Target, a bacterial lactamase: MTIQWYGHSCFKISTKPEGRGSGEDVVIFTDPYNKEIGMRPPQGRADVVTVSHDHPGHNNAEALRGEAAVLDLPGEYSIKGVSIKGVNSFHDKEEGAERGLNTIFVFESEGIRFCHLGDLATSLDKKQLEEINGVDILAVPVGGPYSLMAKEAKAVVDQIEPKIVLPMHYKTPGNKLKLEDEKKFCKEIGICPREKTPKLILKKKDLESEKIQVFLMEAVNA

Starting design, an 86-residue minibinder: MTLLTLNLRVTDPDGEEYYVTRVVDLDEYPGKSVSEVADEQGARLLARAERAGLTVSPEDLTIEVNPDGRPARPDPDSESISLRDN

Modelled complex:
């Protein structure tokens, strides 16, 4: 499984599900953004696009080529040998009354479970934790102001107990959104990587570490 | 990509209604007709929901073909639940 960050909440996940042999990788993009957030939209081919909620920072599926499946609702998905689960959640602390719904997406391929929290705004309840059902790699919003802040993000990491944490949705150069940077979260979790990671290339065996790892991903500039 | 979307309205023991949604890629079922995939996936989803203790009827199952790769629910604001592997 190969993971690249395009900035904000957009990840590119390239995977070869069991039984696909010499075929092209299955490519998933999460929460592709519009140019109005101040960054160049992601480019490339996608087989699947996930959209956690309807916002210009997360909903630009049309930026990508390949007649992708566009998934924006809770449910079970079986697409090109990838198992995908959308879990219902909220983009506020009032059960969606103010800012609406947020879909958490969990991908399973190559024996690896990747969870993207979208713009989750509160801790998870018991039902949501059971539906998520274990996570190897967690993409977690950390920059607020309407999603998890640093302390809340740490609390959600503690609930999920992932092996790898990828902070997202934080202040970066060129992003016009009013976000906090990643440093408060790194302090809360007690892991502050000195260098950014341009790409993760992972196999199931690479996830046998007893200690949680945090990677600050280097954004792929479009 | 052509998707098959199954939406099942379920009622829990407390009388609360939810949707269980399952979406499959029809290209994963070579040699099967759309009707064959729909019947198989529909029967499995009903059986899973019943084993989970939910009240279900075949009349609560809606099946849709999505040739544009964009699955939808009848009410996108309704609550959804996941069934355990079942």
């Amino acid at each position: 499984m190969t993971i690249q960050w395009y900035g904000h909440s957009c990840f590119k996940i390239s995977t070869k599900p069991e039984g696909r042999g010499s075929g092209e990788d299955v490519v998933i993009f999460t929460d592709p953004y519009n140019k109005e957030i101040g960054m160049r939209p992601p480019q490339g081919r996608a087989d699947v696009v996930t959209v956690s909620h309807d916002h210009p920072g997360h909903n630009n599926a049309e930026a990508l080529r390949g007649e992708a499946a566009v998934l924006d609702l809770p449910g079970e998905y079986s697409i090109k040998g990838v198992s995908i689960k959308g879990v219902n959640s909220f983009h506020d602390k009032e059960e969606g009354a103010e800012r609406g719904l947020n879909t958490i997406f969990v991908f399973e391929s190559e024996g690896i479970r990747f969870c993207h929290l979208g713009d989750l705004a509160t801790s998870l309840d018991k039902k949501q934790l059971e539906e998520i059902n274990g996570v190897d790699i967690l993409a977690v919003p950390v920059g607020g102001p309407y999603s998890l802040m640093a302390k809340e993000a740490k609390a959600v990491v503690d609930q999920i107990e992932p092996k790898i944490v990828l902070p997202m949705h934080y202040k970066t150069p060129g992003n016009k959104l009013k976000l906090e940077d990643e440093k408060k979260f790194c302090k809360e979790i007690g892991i502050c990587p000195r260098e950014k990671t341009p790409k993760l290339i992972l196999k199931k065996k690479d996830l046998e570490s007893e200690k949680i790892q945090v990677f600050l991903m280097e954004a792929v500039n479009a | 990509m052509t998707l098959l979307t199954l939406n099942l309205r379920v009622t829990d023991p407390d009388g609360e209604e939810y949707y269980v949604t399952r979406v499959v890629d029809l290209d994963e079922y070579p040699g099967k007709s759309v009707s064959e995939v729909a019947d198989e996936q529909g029967a499995r989803l009903l059986a899973r929901a019943e084993r989970a203790g939910l009240t279900v009827s075949p009349e609560d199952l809606t099946i849709e073909v999505n040739p544009d790769g964009r699955p939808a629910r009848p009410d996108p604001d309704s609550e959804s639940i996941s069934l355990r592997d079942n």

The site centred on a target strand. The binder's second strand paired with it through backbone hydrogen bonds from Thr21, Val23 and Asp25 to target Glu76 and Ser78, while binder Arg22 and Arg48 formed salt bridges with that glutamate. Binder loops reached the surrounding surface, including target Val70, Lys80 and Glu131. All structures and outcomes here were computed by a prediction model, and none was measured in a laboratory.

## Round 1: position 82

The edit p.Ser82Asp ranked far below the starting design. Binder Ser82, in a loop, had hydrogen-bonded to target Glu131 and touched target Lys85. The variant could not be placed reliably, perhaps because aspartate set a negative charge beside the glutamate.

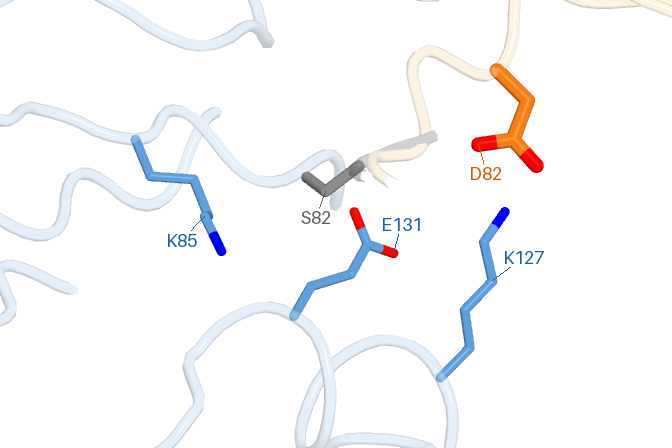
The p.Ser82Asp variant overlaid on the earlier pose, with the old side chain gray, the new one orange, and target Lys85, Lys127 and Glu131 blue. Here and below, any dashes link polar atoms that lie close in one sampled model; the discussion ignores those that don't recur across predictions.

## Round 2: positions 22 and 28

With p.Arg22Asn/p.Glu28Ile, the modelled interaction became much weaker. Binder Asn22 scarcely reached target Glu76, losing the salt bridge. Binder Ile28 still touched target Lys80 but lacked the glutamate's hydrogen bonds to the backbone of target Lys80 and Gly81. Either loss could have mattered.

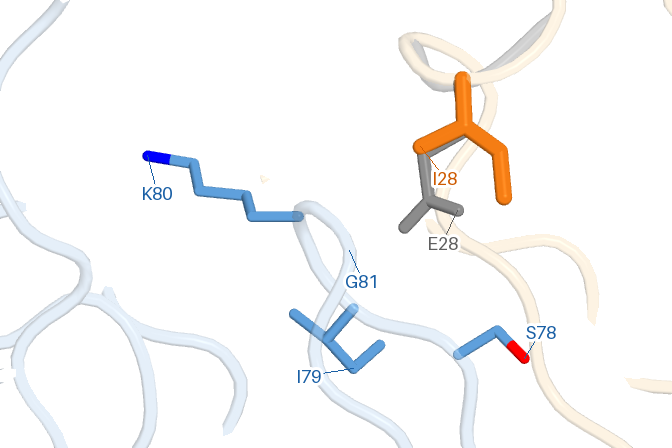
The edit p.Glu28Ile beside target Ser78, Ile79, Lys80 and Gly81.

## Round 3: positions 70 and 82

The pair p.Arg70Phe/p.Ser82Ala ranked lower. Binder loop residue 70 lay against target Val70 with either side chain. Binder Ala82 lost the hydrogen bonds to target Glu131 and sat against target Gly75, Glu76 and Lys85. Contacts also shifted elsewhere, and neither edit could be blamed alone.

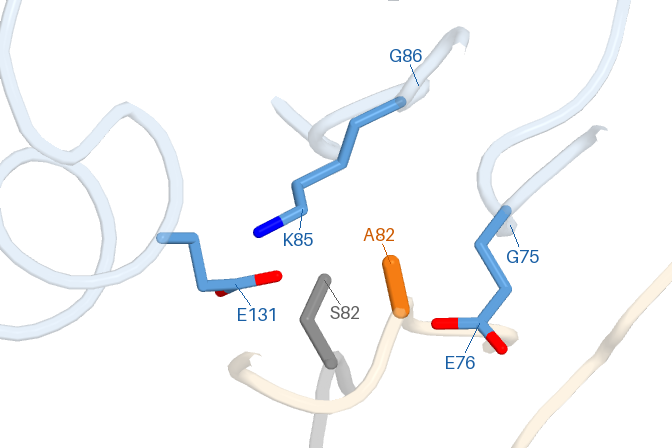
The edit p.Ser82Ala among target Gly75, Glu76, Lys85, Gly86 and Glu131.

## Round 4: positions 82 and 83

By the model, p.Ser82Asp/p.Leu83Tyr was far less likely to bind. Binder Leu83 had only grazed target Glu76, whereas its neighbour Ser82 had bonded to target Glu131. No dependable pose emerged. Aspartate alone had done the same, so the tyrosine's effect remained unknown.

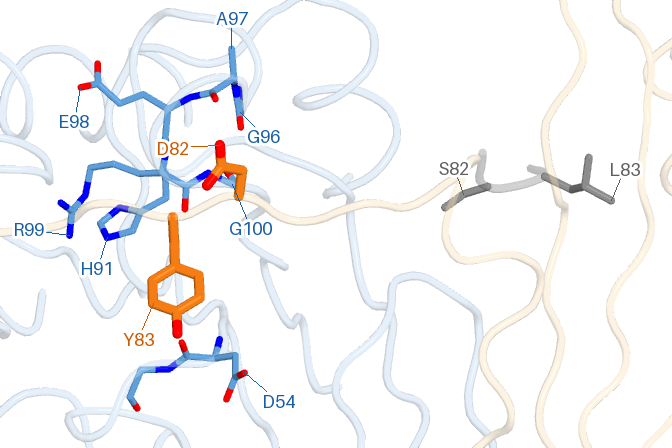
The p.Ser82Asp/p.Leu83Tyr variant overlaid on the earlier pose, with target Asp54, His55, His91 and Gly96 through Gly100.

## Round 5: position 22

The edit p.Arg22Lys was expected to reduce affinity. Lysine preserved this strand position's salt bridge with target Glu76 and also packed against it, so the contacts did not explain the drop.

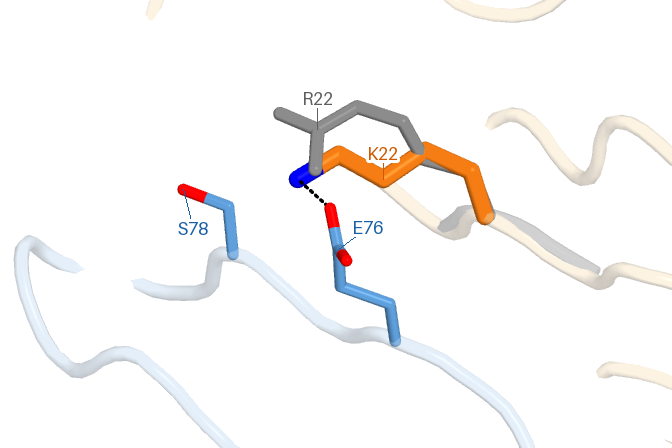
The edit p.Arg22Lys beside target Glu76 and Ser78.

## Round 6: position 23

With p.Val23Glu, the modelled interface deteriorated sharply. Binder Val23 had made backbone hydrogen bonds with target Glu76 and Ser78 while resting against target Tyr77, but the variant's placement was uncertain. Valine is nonpolar and favors strands, so glutamate probably suited both the pairing and the aromatic neighbour less well.

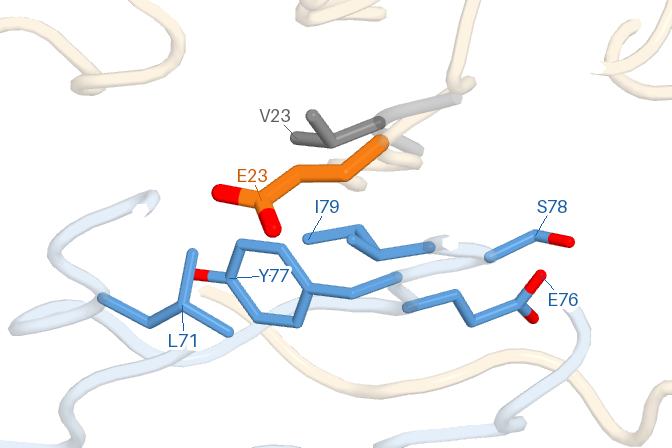
The p.Val23Glu variant overlaid on the earlier pose, near target Leu71 and Glu76 through Ile79.

## Round 7: position 1

The edit p.Met1His ranked lower. At the binder's amino terminus, Met1 had touched target Ala69, Ile79 and Lys80 and made a backbone hydrogen bond with target Glu67. Histidine bonded to the backbone of target Asp47 instead and lost the contact with Ile79. Flexible methionine may have fitted this partly nonpolar patch better.

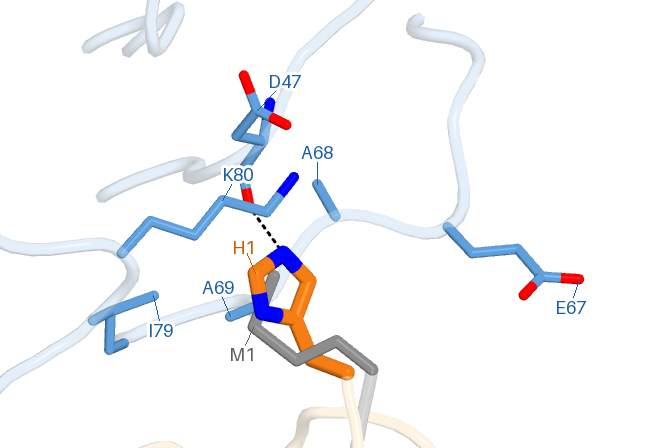
The edit p.Met1His among target Asp47, Glu67, Ala68, Ala69, Ile79 and Lys80.

## Round 8: position 69

The edit p.Gly69Glu made binding far less likely, by the model. Binder Gly69 had tied its loop to target Val70 through a backbone hydrogen bond, and the variant had no trustworthy pose. The loop may have needed glycine's small size or backbone freedom. The starting design remained the running best.

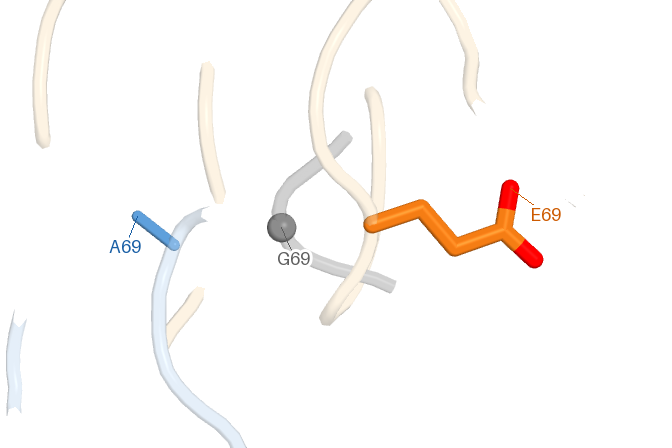
The p.Gly69Glu variant overlaid on the earlier pose, near target Ala69.

## Round 9: position 28

With p.Glu28Gln, the modelled interaction became stronger, giving a new running best. Binder Gln28 kept the hydrogen bond to the backbone of target Gly81 and added bonds to target Ser78, while binder Asp25 took over bonding to the backbone of target Lys80. An amide can donate as well as accept hydrogen bonds, which plausibly suited this loop position better than a carboxylate.

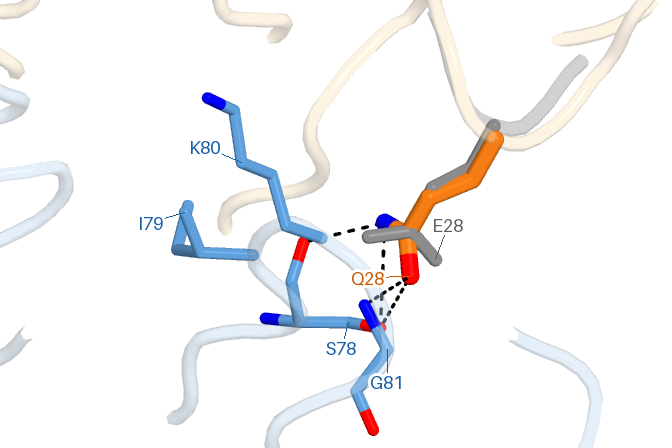
The edit p.Glu28Gln beside target Ser78, Ile79, Lys80 and Gly81.

## Round 10: position 22

The edit p.Arg22Met ranked below the running best, which now carried Gln28. Binder Arg22 had packed against target Glu76 and formed a salt bridge with it, whereas methionine hardly met it. A long side chain without a hydrogen-bond donor was apparently insufficient.

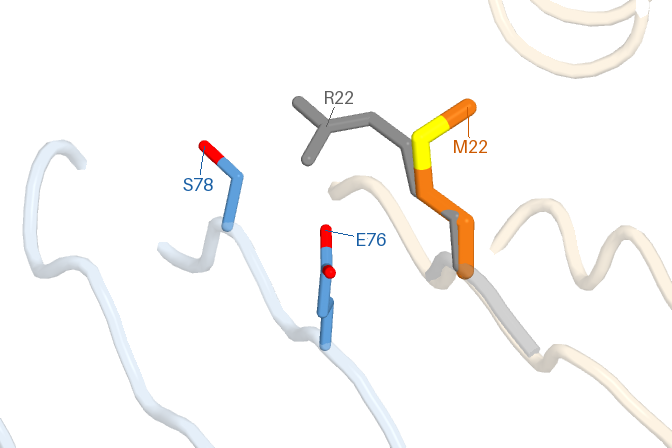
The edit p.Arg22Met beside target Glu76 and Ser78.

## Round 11: position 22

The edit p.Arg22His left the ranking essentially unchanged and was not carried forward. Histidine retained the packing against target Glu76 and replaced the salt bridge with a hydrogen bond. This suggested that a well-placed donor could stand in for a full positive charge.

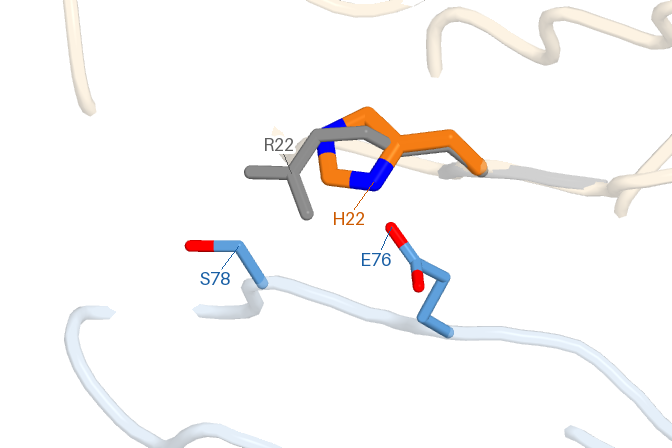
The edit p.Arg22His beside target Glu76 and Ser78.

## Round 12: position 22

Tried again in the Gln28 design, p.Arg22Lys weakened the modelled interaction. This time lysine touched target Glu76 without arginine's salt bridge. Since lysine had also fallen short with the bridge intact, the flat donor groups of arginine and histidine may have mattered more than charge.

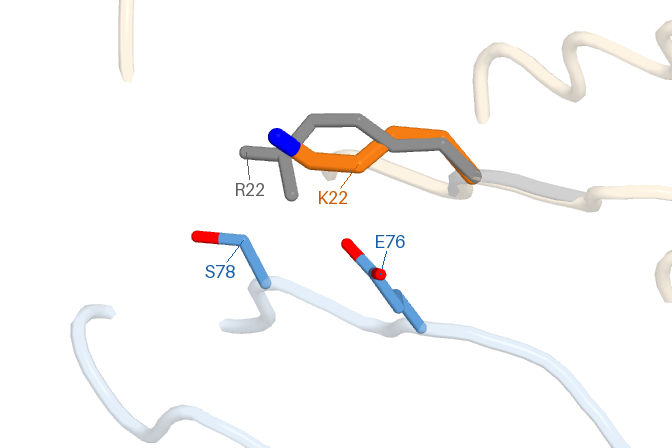
The edit p.Arg22Lys with target Glu76 and Ser78.

## Round 13: position 80

With p.Ser80Pro, the modelled interface improved, and the edit joined the running best. Binder Ser80 had only brushed target Pro74 and Lys127, whereas proline settled against target Pro74 and Asn88. Its ring offered nonpolar surface and may also have stiffened the binder loop in a suitable shape.

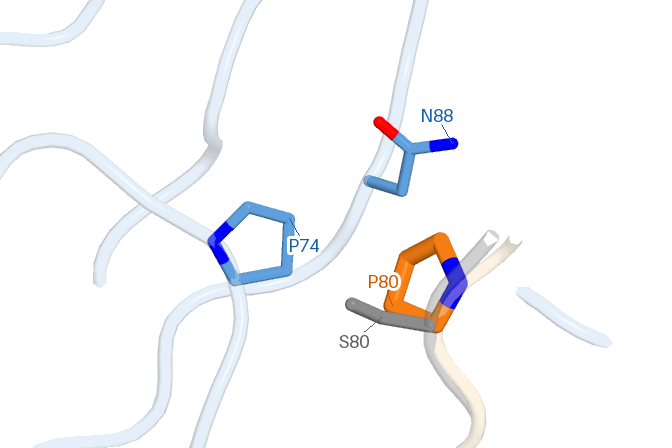
The edit p.Ser80Pro beside target Pro74 and Asn88.

## Round 14: positions 7 and 84

The pair p.Asn7Leu/p.Arg84Pro was expected to enhance affinity, and both edits were kept. Neither binder position, 7 in the first strand or 84 in a loop, touched the target consistently before or after, so contacts offered no explanation. An effect on the binder's own fold was possible, but neither edit could be credited separately.

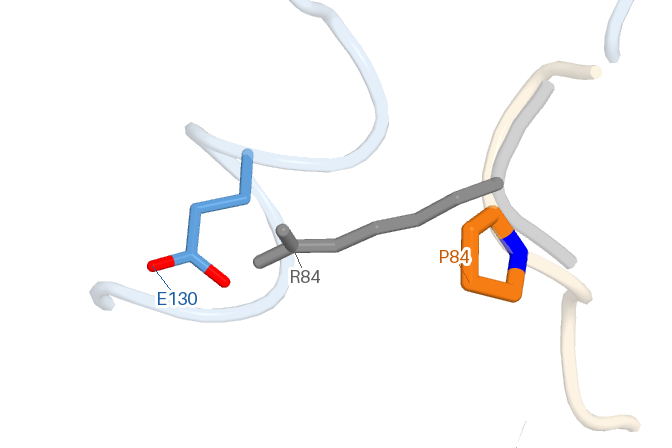
The edit p.Arg84Pro with target Glu130.

## Round 15: positions 23 and 82

The pair p.Val23Arg/p.Ser82Asn ranked far lower. Binder Arg23 retained the strand pairing and added a hydrogen bond to target Tyr77. Binder Asn82 still bonded to target Glu131 and also reached the backbone of target Gly86. Although binder Met1 lost its bond to target Glu67, the contacts did not readily explain so large a fall or show which edit caused it.

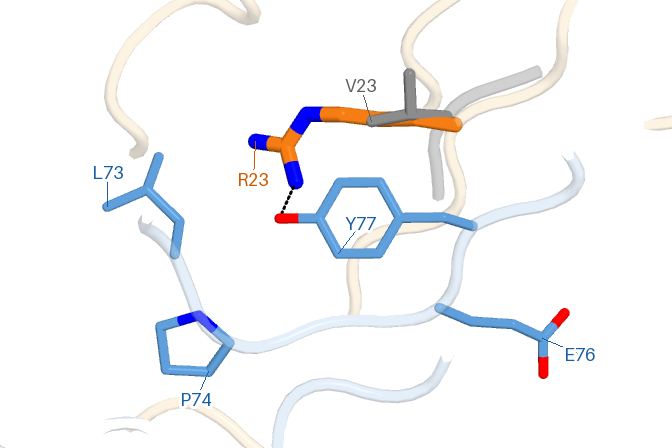
The edit p.Val23Arg among target Leu73, Pro74, Glu76 and Tyr77.

## Round 16: position 23

The edit p.Val23Asp was expected to reduce affinity greatly. Binder Val23 had paired with the target strand and leaned on target Tyr77, but the variant could not be positioned with confidence. As with glutamate, the likely problem was a charged residue, less suited to a strand, replacing a nonpolar one.

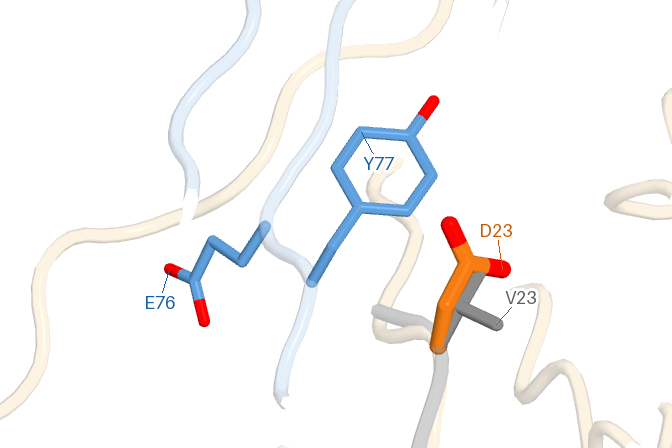
The p.Val23Asp variant overlaid on the earlier pose, near target Glu76 and Tyr77.

## What the predictions favored

The overall best design carried p.Asn7Leu/p.Glu28Gln/p.Ser80Pro/p.Arg84Pro. It ranked far above the start and had a confidently predicted interface.

Final sequence: MTLLTLLLRVTDPDGEEYYVTRVVDLDQYPGKSVSEVADEQGARLLARAERAGLTVSPEDLTIEVNPDGRPARPDPDSEPISLPDN

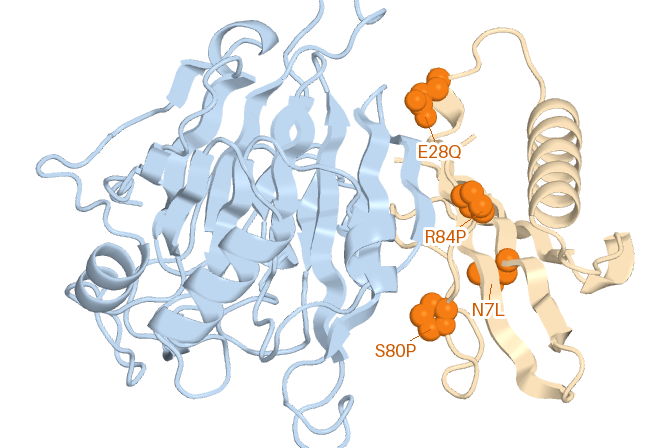
The whole final complex, with the target pale blue, the binder pale orange, and side chains that differ from the start as orange spheres.

The predictions favored a binder strand, running through positions 21 to 25, paired with the backbone of target Glu76 and Ser78. Within it they favored nonpolar valine at 23 against target Tyr77, and arginine or histidine at 22 facing target Glu76, which binder Arg48 also engaged.

Around this core, the preferred binder residues were methionine at 1, glutamine's amide at 28, glycine at 69, proline at 80, and serine's small hydroxyl side chain at 82 beside target Glu131. Binder Leu7 and Pro84 were supported only as a pair. The final model also showed salt bridges from binder Arg73 to target Asp72 and from binder Asp85 to target Lys85, though no round tested them.

The predictions most clearly disfavored acidic replacements at binder positions 23, 69 and 82, followed by lysine or methionine at 22 and histidine at 1. Additional hydrogen bonds did not by themselves ensure a higher rank.